Student: The target is the ribosomal silencing factor RsfS, from a bacterium of the FCB group. Its site is a stretch of strands with neighbouring loops and helical residues, and the binder is a helical miniprotein of 93 residues.

Target: MTDQIPQTLEICTEILQSKKAEDLVMMDLREVSDFSDYFLICTANSGPHSRALADAVQEGMKAAGHPPWHIEGYQTQNWILYDFVDLVVHIFQAEARSFYGLERLWGDAPTRTFEEQSSLLESG

Starting binder: EKLSRSEAIELIKEAAEKIANEFLEKYLDELGLKSEFGKLIVKFVLLRKGLNGGLKAWRESKSSKEFKKGLKEVMKELKKNQMEVAKEVVAAQ

Structure prediction before any mutation:
Amino acid sequence: MTDQIPQTLEICTEILQSKKAEDLVMMDLREVSDFSDYFLICTANSGPHSRALADAVQEGMKAAGHPPWHIEGYQTQNWILYDFVDLVVHIFQAEARSFYGLERLWGDAPTRTFEEQSSLLESG
Amino acid sequence: EKLSRSEAIELIKEAAEKIANEFLEKYLDELGLKSEFGKLIVKFVLLRKGLNGGLKAWRESKSSKEFKKGLKEVMKELKKNQMEVAKEVVAAQ
């Protein structure tokens, strides 16, 4: 009915942008799959960057009342996954994102890209 | 009396993780999974299938007993279909 963006998606997007996640993409899966409602996918430029993004997401979402349901890949850092039930967050290093093509599995889903926005503007 | 959504989600997680982990342990070689990434994506897909089925069973239930019965059927169906699900994921790679 409404096109309102879930609070979880807004919060997590702001966190990832504030930590300079690269190539941030939202996939809206609601009309093409009963698999998940939303994916939020981004790229980290290094292992330490992946961990920083993951820690920020976990801490910020928990503080907002959304502890993760499931976490995968935190130790390997090539692909870190945070499942918040209504939103699944994917943090990839670039090679893993391109090579494994998670986005192709649901390539029919409407997608929204986020241009890097200065945290000094109205975002906040 | 019906479980809360958060209580139901915990039970779904326990059941789905058991199925996914046992499946990967048993069929890793048969699937031809060579990388940690392939294993992770198969596990993720199986967990999401379990979660979505489990949440449907929870929404349709009128009591915790009815939910647990429905959840058991969801997991039975997941076990039945898990190889086909995994092969579809592997083929898309």

How do they meet?

Tutor: The binder's second helix lies across target F35, W69, W79 and their neighbours, while its first helix also reaches W69. Nothing here is measured in a lab, as every structure and outcome is a computed prediction. Each variant is built on and compared with the incumbent, the best design so far.

Student: Does L40Y, in the second helix, give better predicted affinity than the starting binder has?

Tutor: No, about equal. Leucine touches target E72 and W79, whereas tyrosine keeps only W79. The larger side chain brings no evident benefit, so leucine stays.

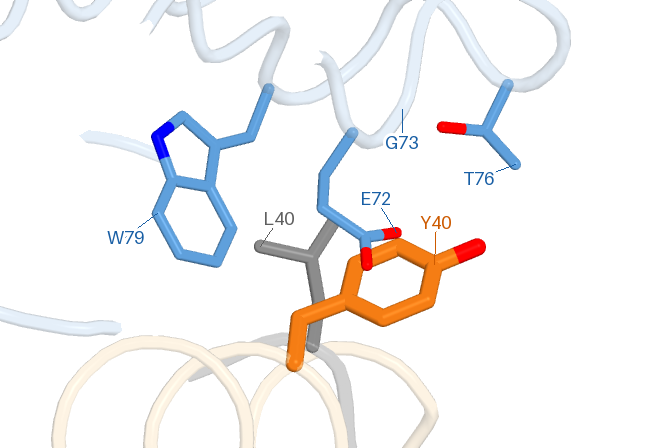
L40Y near target E72 and W79, with the old side chain gray, the new one orange and target residues blue. In every panel, a dashed line is a polar contact in that particular model; a bond that most other predictions lack is treated as absent in the text.

Student: Does R48K, further along that helix, enhance predicted binding?

Tutor: No, it reduces it. Arginine forms a salt bridge with target D83 and hydrogen bonds to the backbone of target F35 and V85. Lysine keeps the bridge and the V85 bond, but bonds to target S36 in place of F35, suggesting that charge alone cannot replace arginine's branched set of donors.

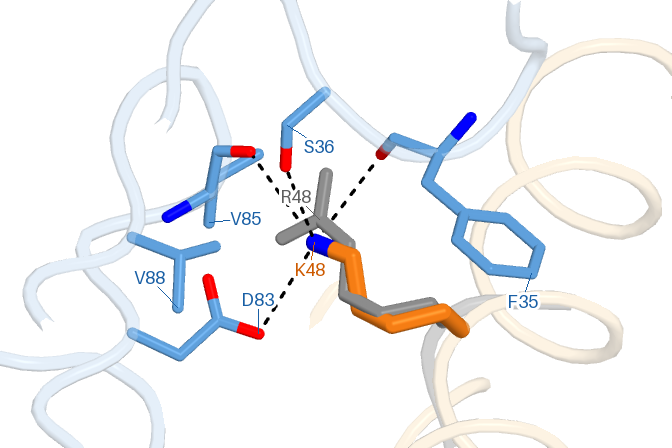
R48K with target F35, S36, D83 and V85.

Student: Does F37V, near the start of that helix, retain less predicted affinity than the incumbent?

Tutor: No, it retains about the same. Phenylalanine rests against target W79, F92 and Y100. Valine gives up F92, so that contact appears dispensable, but the incumbent stands.

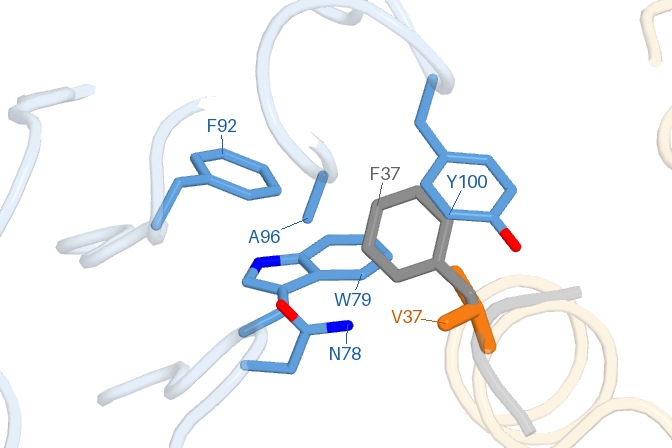
F37V with target W79, F92 and Y100.

Student: Would R48Q be expected to disrupt binding?

Tutor: Yes, severely, and the binder can no longer be placed reliably on the target. Glutamine can donate hydrogen bonds, but it is shorter than arginine and has no charge to pair with target D83, which may explain the loss.

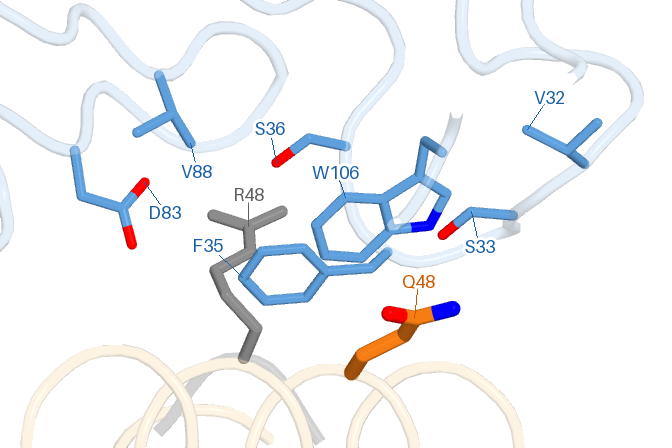
R48Q with target F35, S36, D83 and V88.

Student: Is it correct that R48P outperforms the incumbent in predicted binding?

Tutor: No, it falls far short, with no dependable binding arrangement. Proline cannot supply arginine's salt bridge or hydrogen bonds, and it probably distorts the helix too.

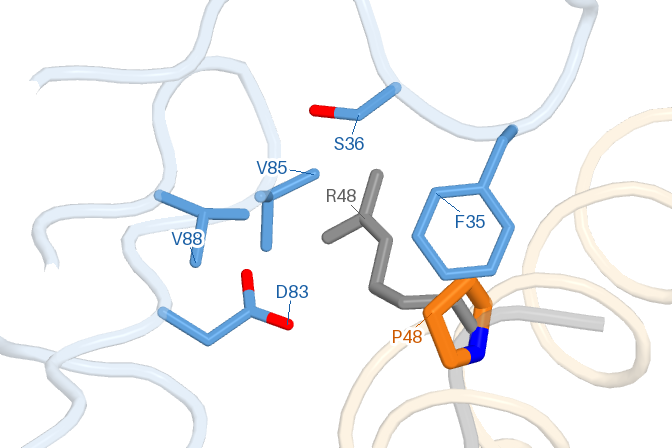
R48P laid onto the earlier design's pose, with target F35, D83 and V85.

Student: Would F37I be expected to raise or lower binding?

Tutor: Neither, most likely. Like valine, isoleucine keeps target W79 and Y100 and loses F92, again suggesting that this position needs no aromatic ring.

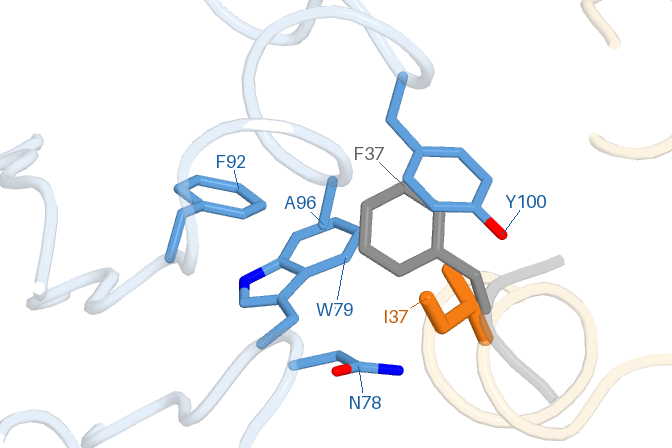
F37I with target W79, F92 and Y100.

Student: Does L51D, in the second helix, give better predicted affinity?

Tutor: No, far poorer. Leucine sits against target W69 and V85, and with aspartate the binder's placement becomes uncertain. A short, charged side chain would presumably shed water at this nonpolar patch and get little in return.

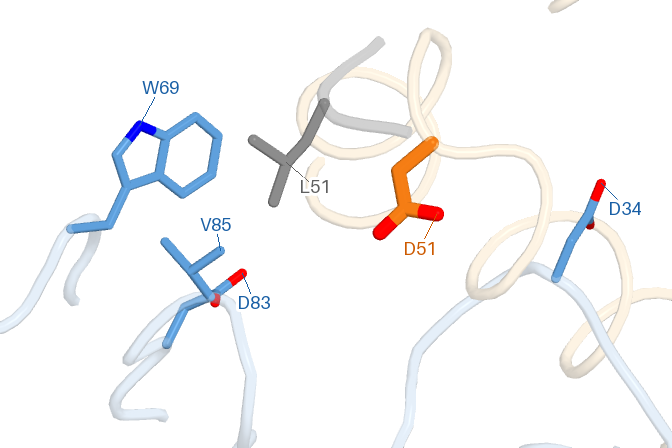
L51D laid onto the earlier design's pose, with target W69 and V85.

Student: Does F37E enhance modelled binding?

Tutor: Yes, it does, and this variant becomes the incumbent. Glutamate loses target F92 but still lies against W79 and Y100, and it adds a hydrogen bond to target N78. Valine and isoleucine keep the same aromatic neighbours without improving, so the polar contact is the likely source of the gain.

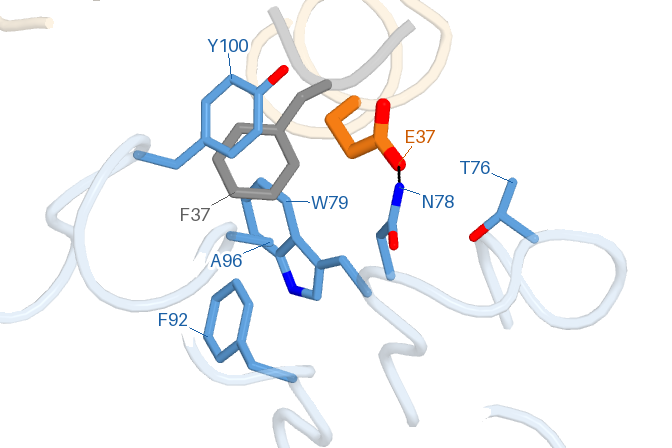
F37E with target N78, W79 and Y100.

Student: Does K13L, in the first helix, retain less predicted affinity than this incumbent?

Tutor: Yes, far less, and no trustworthy complex emerges. Lysine lies along target W69 and hydrogen bonds to its backbone. Leucine offers nonpolar surface but no side-chain donor, so the lost bond may be what matters.

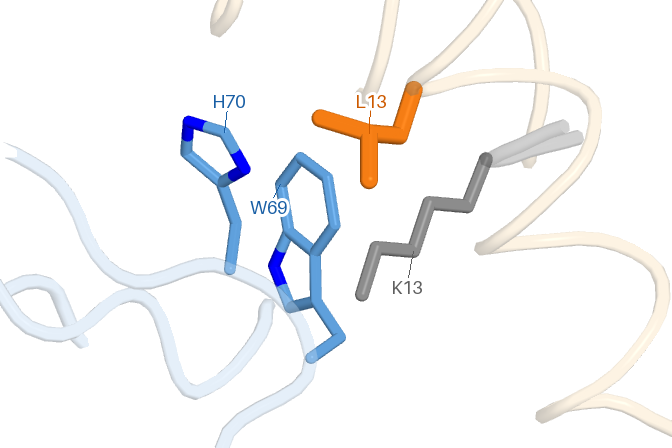
K13L with target W69 and H70.

Student: With binder E37 in place, would L40Y disrupt binding?

Tutor: Yes, predicted binding weakens. Leucine touches target E72 and W79, while tyrosine now meets E72, G73 and T76. The same change is neutral in the starting binder, where it keeps W79, so leaving that ring plausibly accounts for the cost.

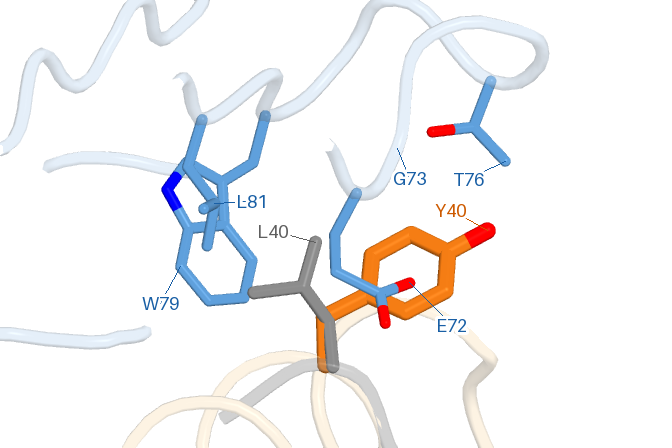
L40Y with target E72, G73, T76 and W79.

Student: Is it fair to say that R48V outperforms the incumbent?

Tutor: No, it is predicted to bind much more weakly, and its position on the target is unresolved. Valine is short and nonpolar, so it cannot reproduce arginine's links to target D83 or the backbone of F35 and V85.

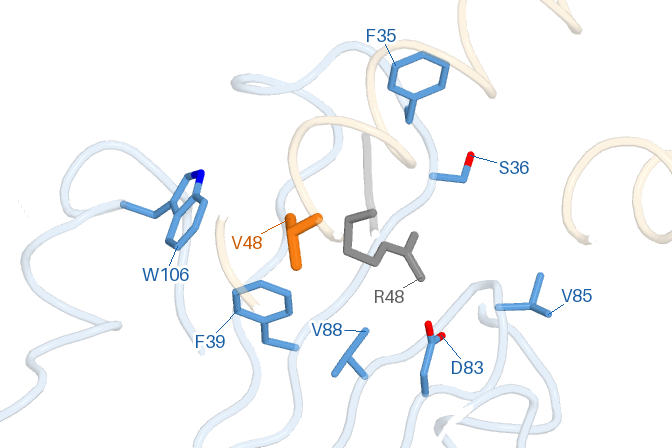
R48V with target F35, D83, V85 and V88.

Student: Would I41L, in the second helix, be expected to raise or lower binding?

Tutor: Raise it, most likely, and it is carried forward with F37E. Isoleucine touches target W79 and L102, and leucine only W79. Nearby, binder E37 settles against target N78, and the backbone of binder G38 gains a hydrogen bond to target Y100. The helix may sit better, although the weaker L40Y variant gains those contacts too, so they are an incomplete explanation.

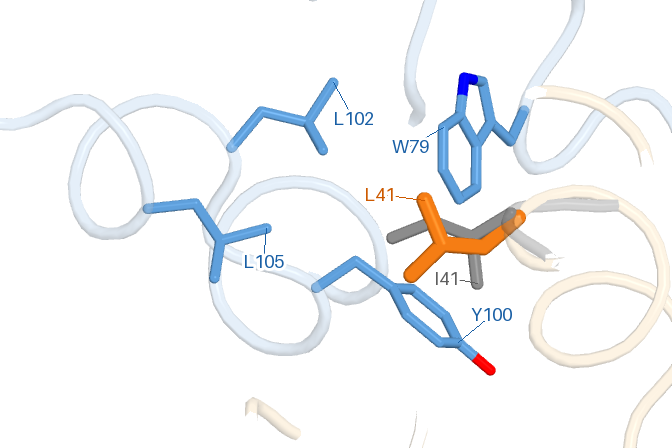
I41L with target W79, Y100 and L102.

Student: Does F44V, in the middle of the interface, give better predicted affinity?

Tutor: No, far poorer. Phenylalanine fills a pocket lined by target F35, F39, L81, V88 and H90. Valine reaches only L81, probably leaving much of that space empty.

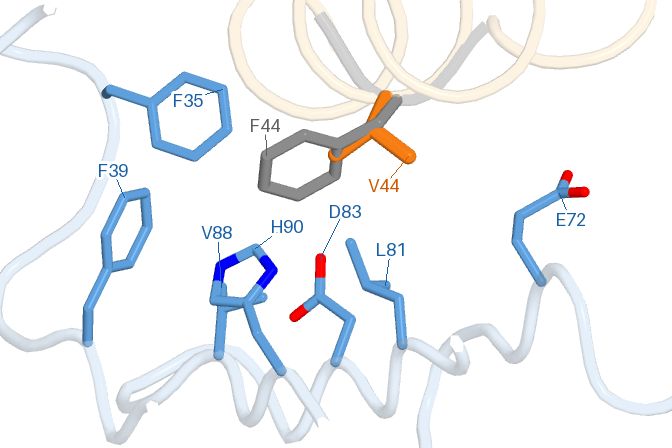
F44V with target F35, F39, L81, V88 and H90.

Student: Does L40F enhance computed binding?

Tutor: No, it reduces it. Phenylalanine keeps target E72 but trades W79 for G73, and binder E17, E36 and E37 lose contacts with target H70, T76 and N78, respectively. A ring seems to fit here less comfortably than leucine.

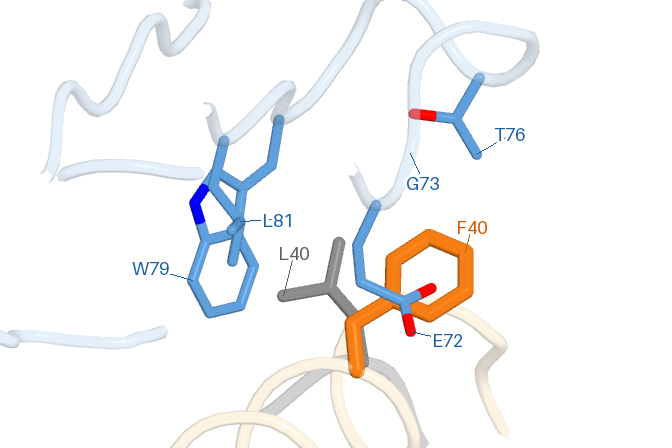
L40F with target E72, G73 and W79.

Student: Does R48Y retain less predicted affinity than the incumbent?

Tutor: Yes, much less, with no reliable docking. Tyrosine is large and can hydrogen bond, but its rigid, neutral ring is apparently no substitute for arginine's positive tip between target D83 and the nearby backbone.

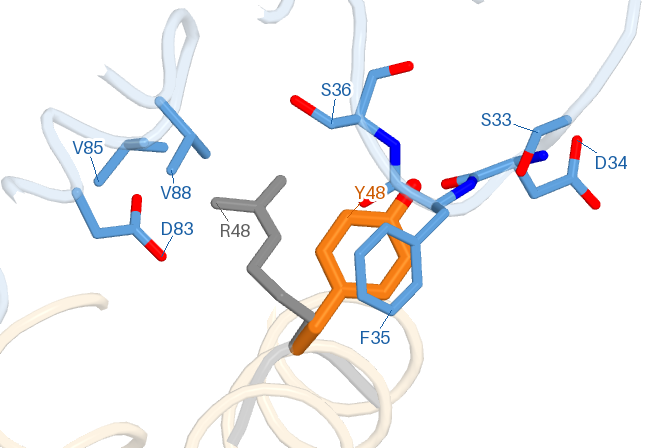
R48Y laid onto the earlier design's pose, with target F35, S36, D83 and V85.

Student: Would I9L, in the first helix, disrupt binding?

Tutor: No, it enhances predicted binding and joins the incumbent. Both side chains touch target W69, and the backbone hydrogen bond to it remains. Leucine also reaches target V85, which isoleucine touches in the starting binder but no longer does by this stage. A closer nonpolar fit may be the reason, even though binder E17 loses its bond to target H70 and sits near the like-charged target E72.

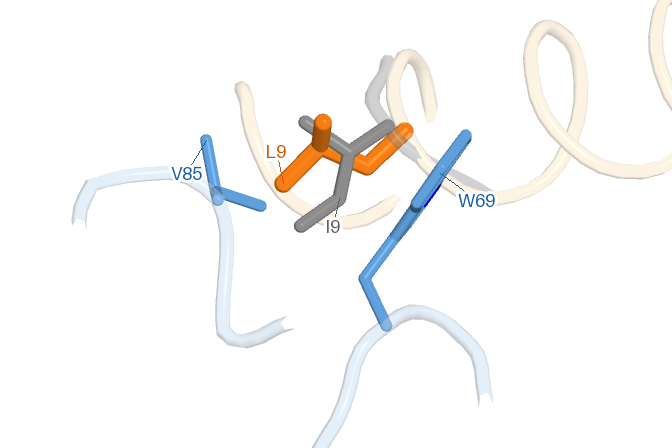
I9L with target W69 and V85.

Student: Is it correct that F44Y outperforms this incumbent in predicted binding?

Tutor: No, it underperforms by a wide margin. Tyrosine hydrogen bonds to target D83 and touches H70, but loses F39 and H90, while binder E36 and E37 also lose contacts. The hydroxyl probably shifts the ring out of its nonpolar seat, at a cost the new bond cannot repay.

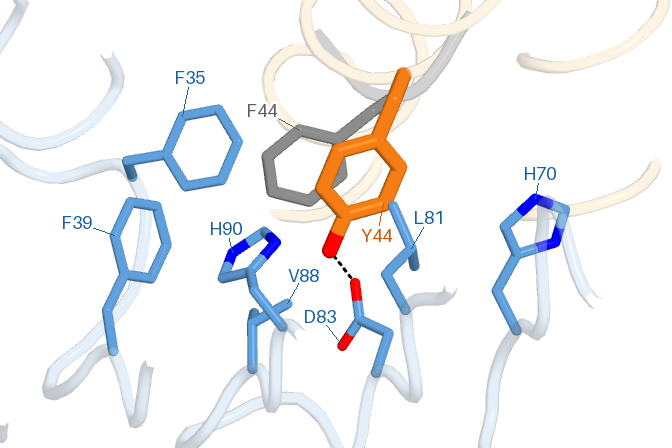
F44Y with target F39, H70, D83 and H90.

Student: Which design ranks best overall?

Tutor: The I9L/F37E/I41L variant, which is predicted to bind far better than the starting binder.

Its sequence: EKLSRSEALELIKEAAEKIANEFLEKYLDELGLKSEEGKLLVKFVLLRKGLNGGLKAWRESKSSKEFKKGLKEVMKELKKNQMEVAKEVVAAQ

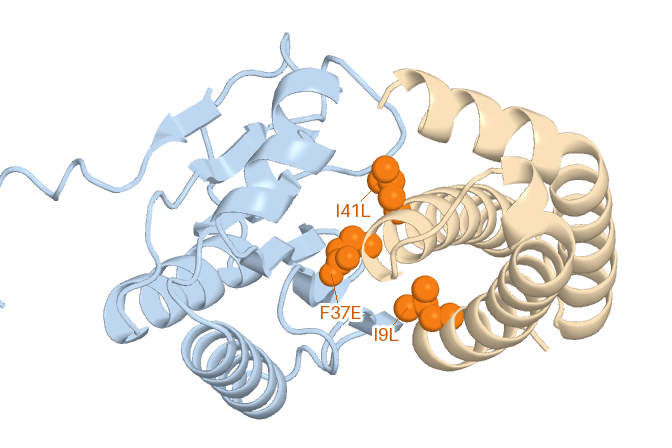
The final complex, with the target pale blue, the binder pale orange and the side chains changed by I9L/F37E/I41L as orange spheres.

Student: What does this target want from a binder?

Tutor: The predictions favor a core of binder F44, filling the largely nonpolar pocket, and binder R48, pairing with target D83 and bonding to the neighbouring backbone. Around target W69 and V85, they favor leucines at binder positions 9 and 51, with lysine at 13 reaching the backbone of W69. Beside target W79, they favor leucines at binder positions 40 and 41, plus a glutamate at 37 that can bond to target N78, although nonpolar residues are tolerated there.

In the binder, they argue against replacing R48, even with lysine, and against shrinking F44 or giving it a hydroxyl. They also disfavor aspartate at 51, leucine at 13, and rings at 40 that turn away from target W79.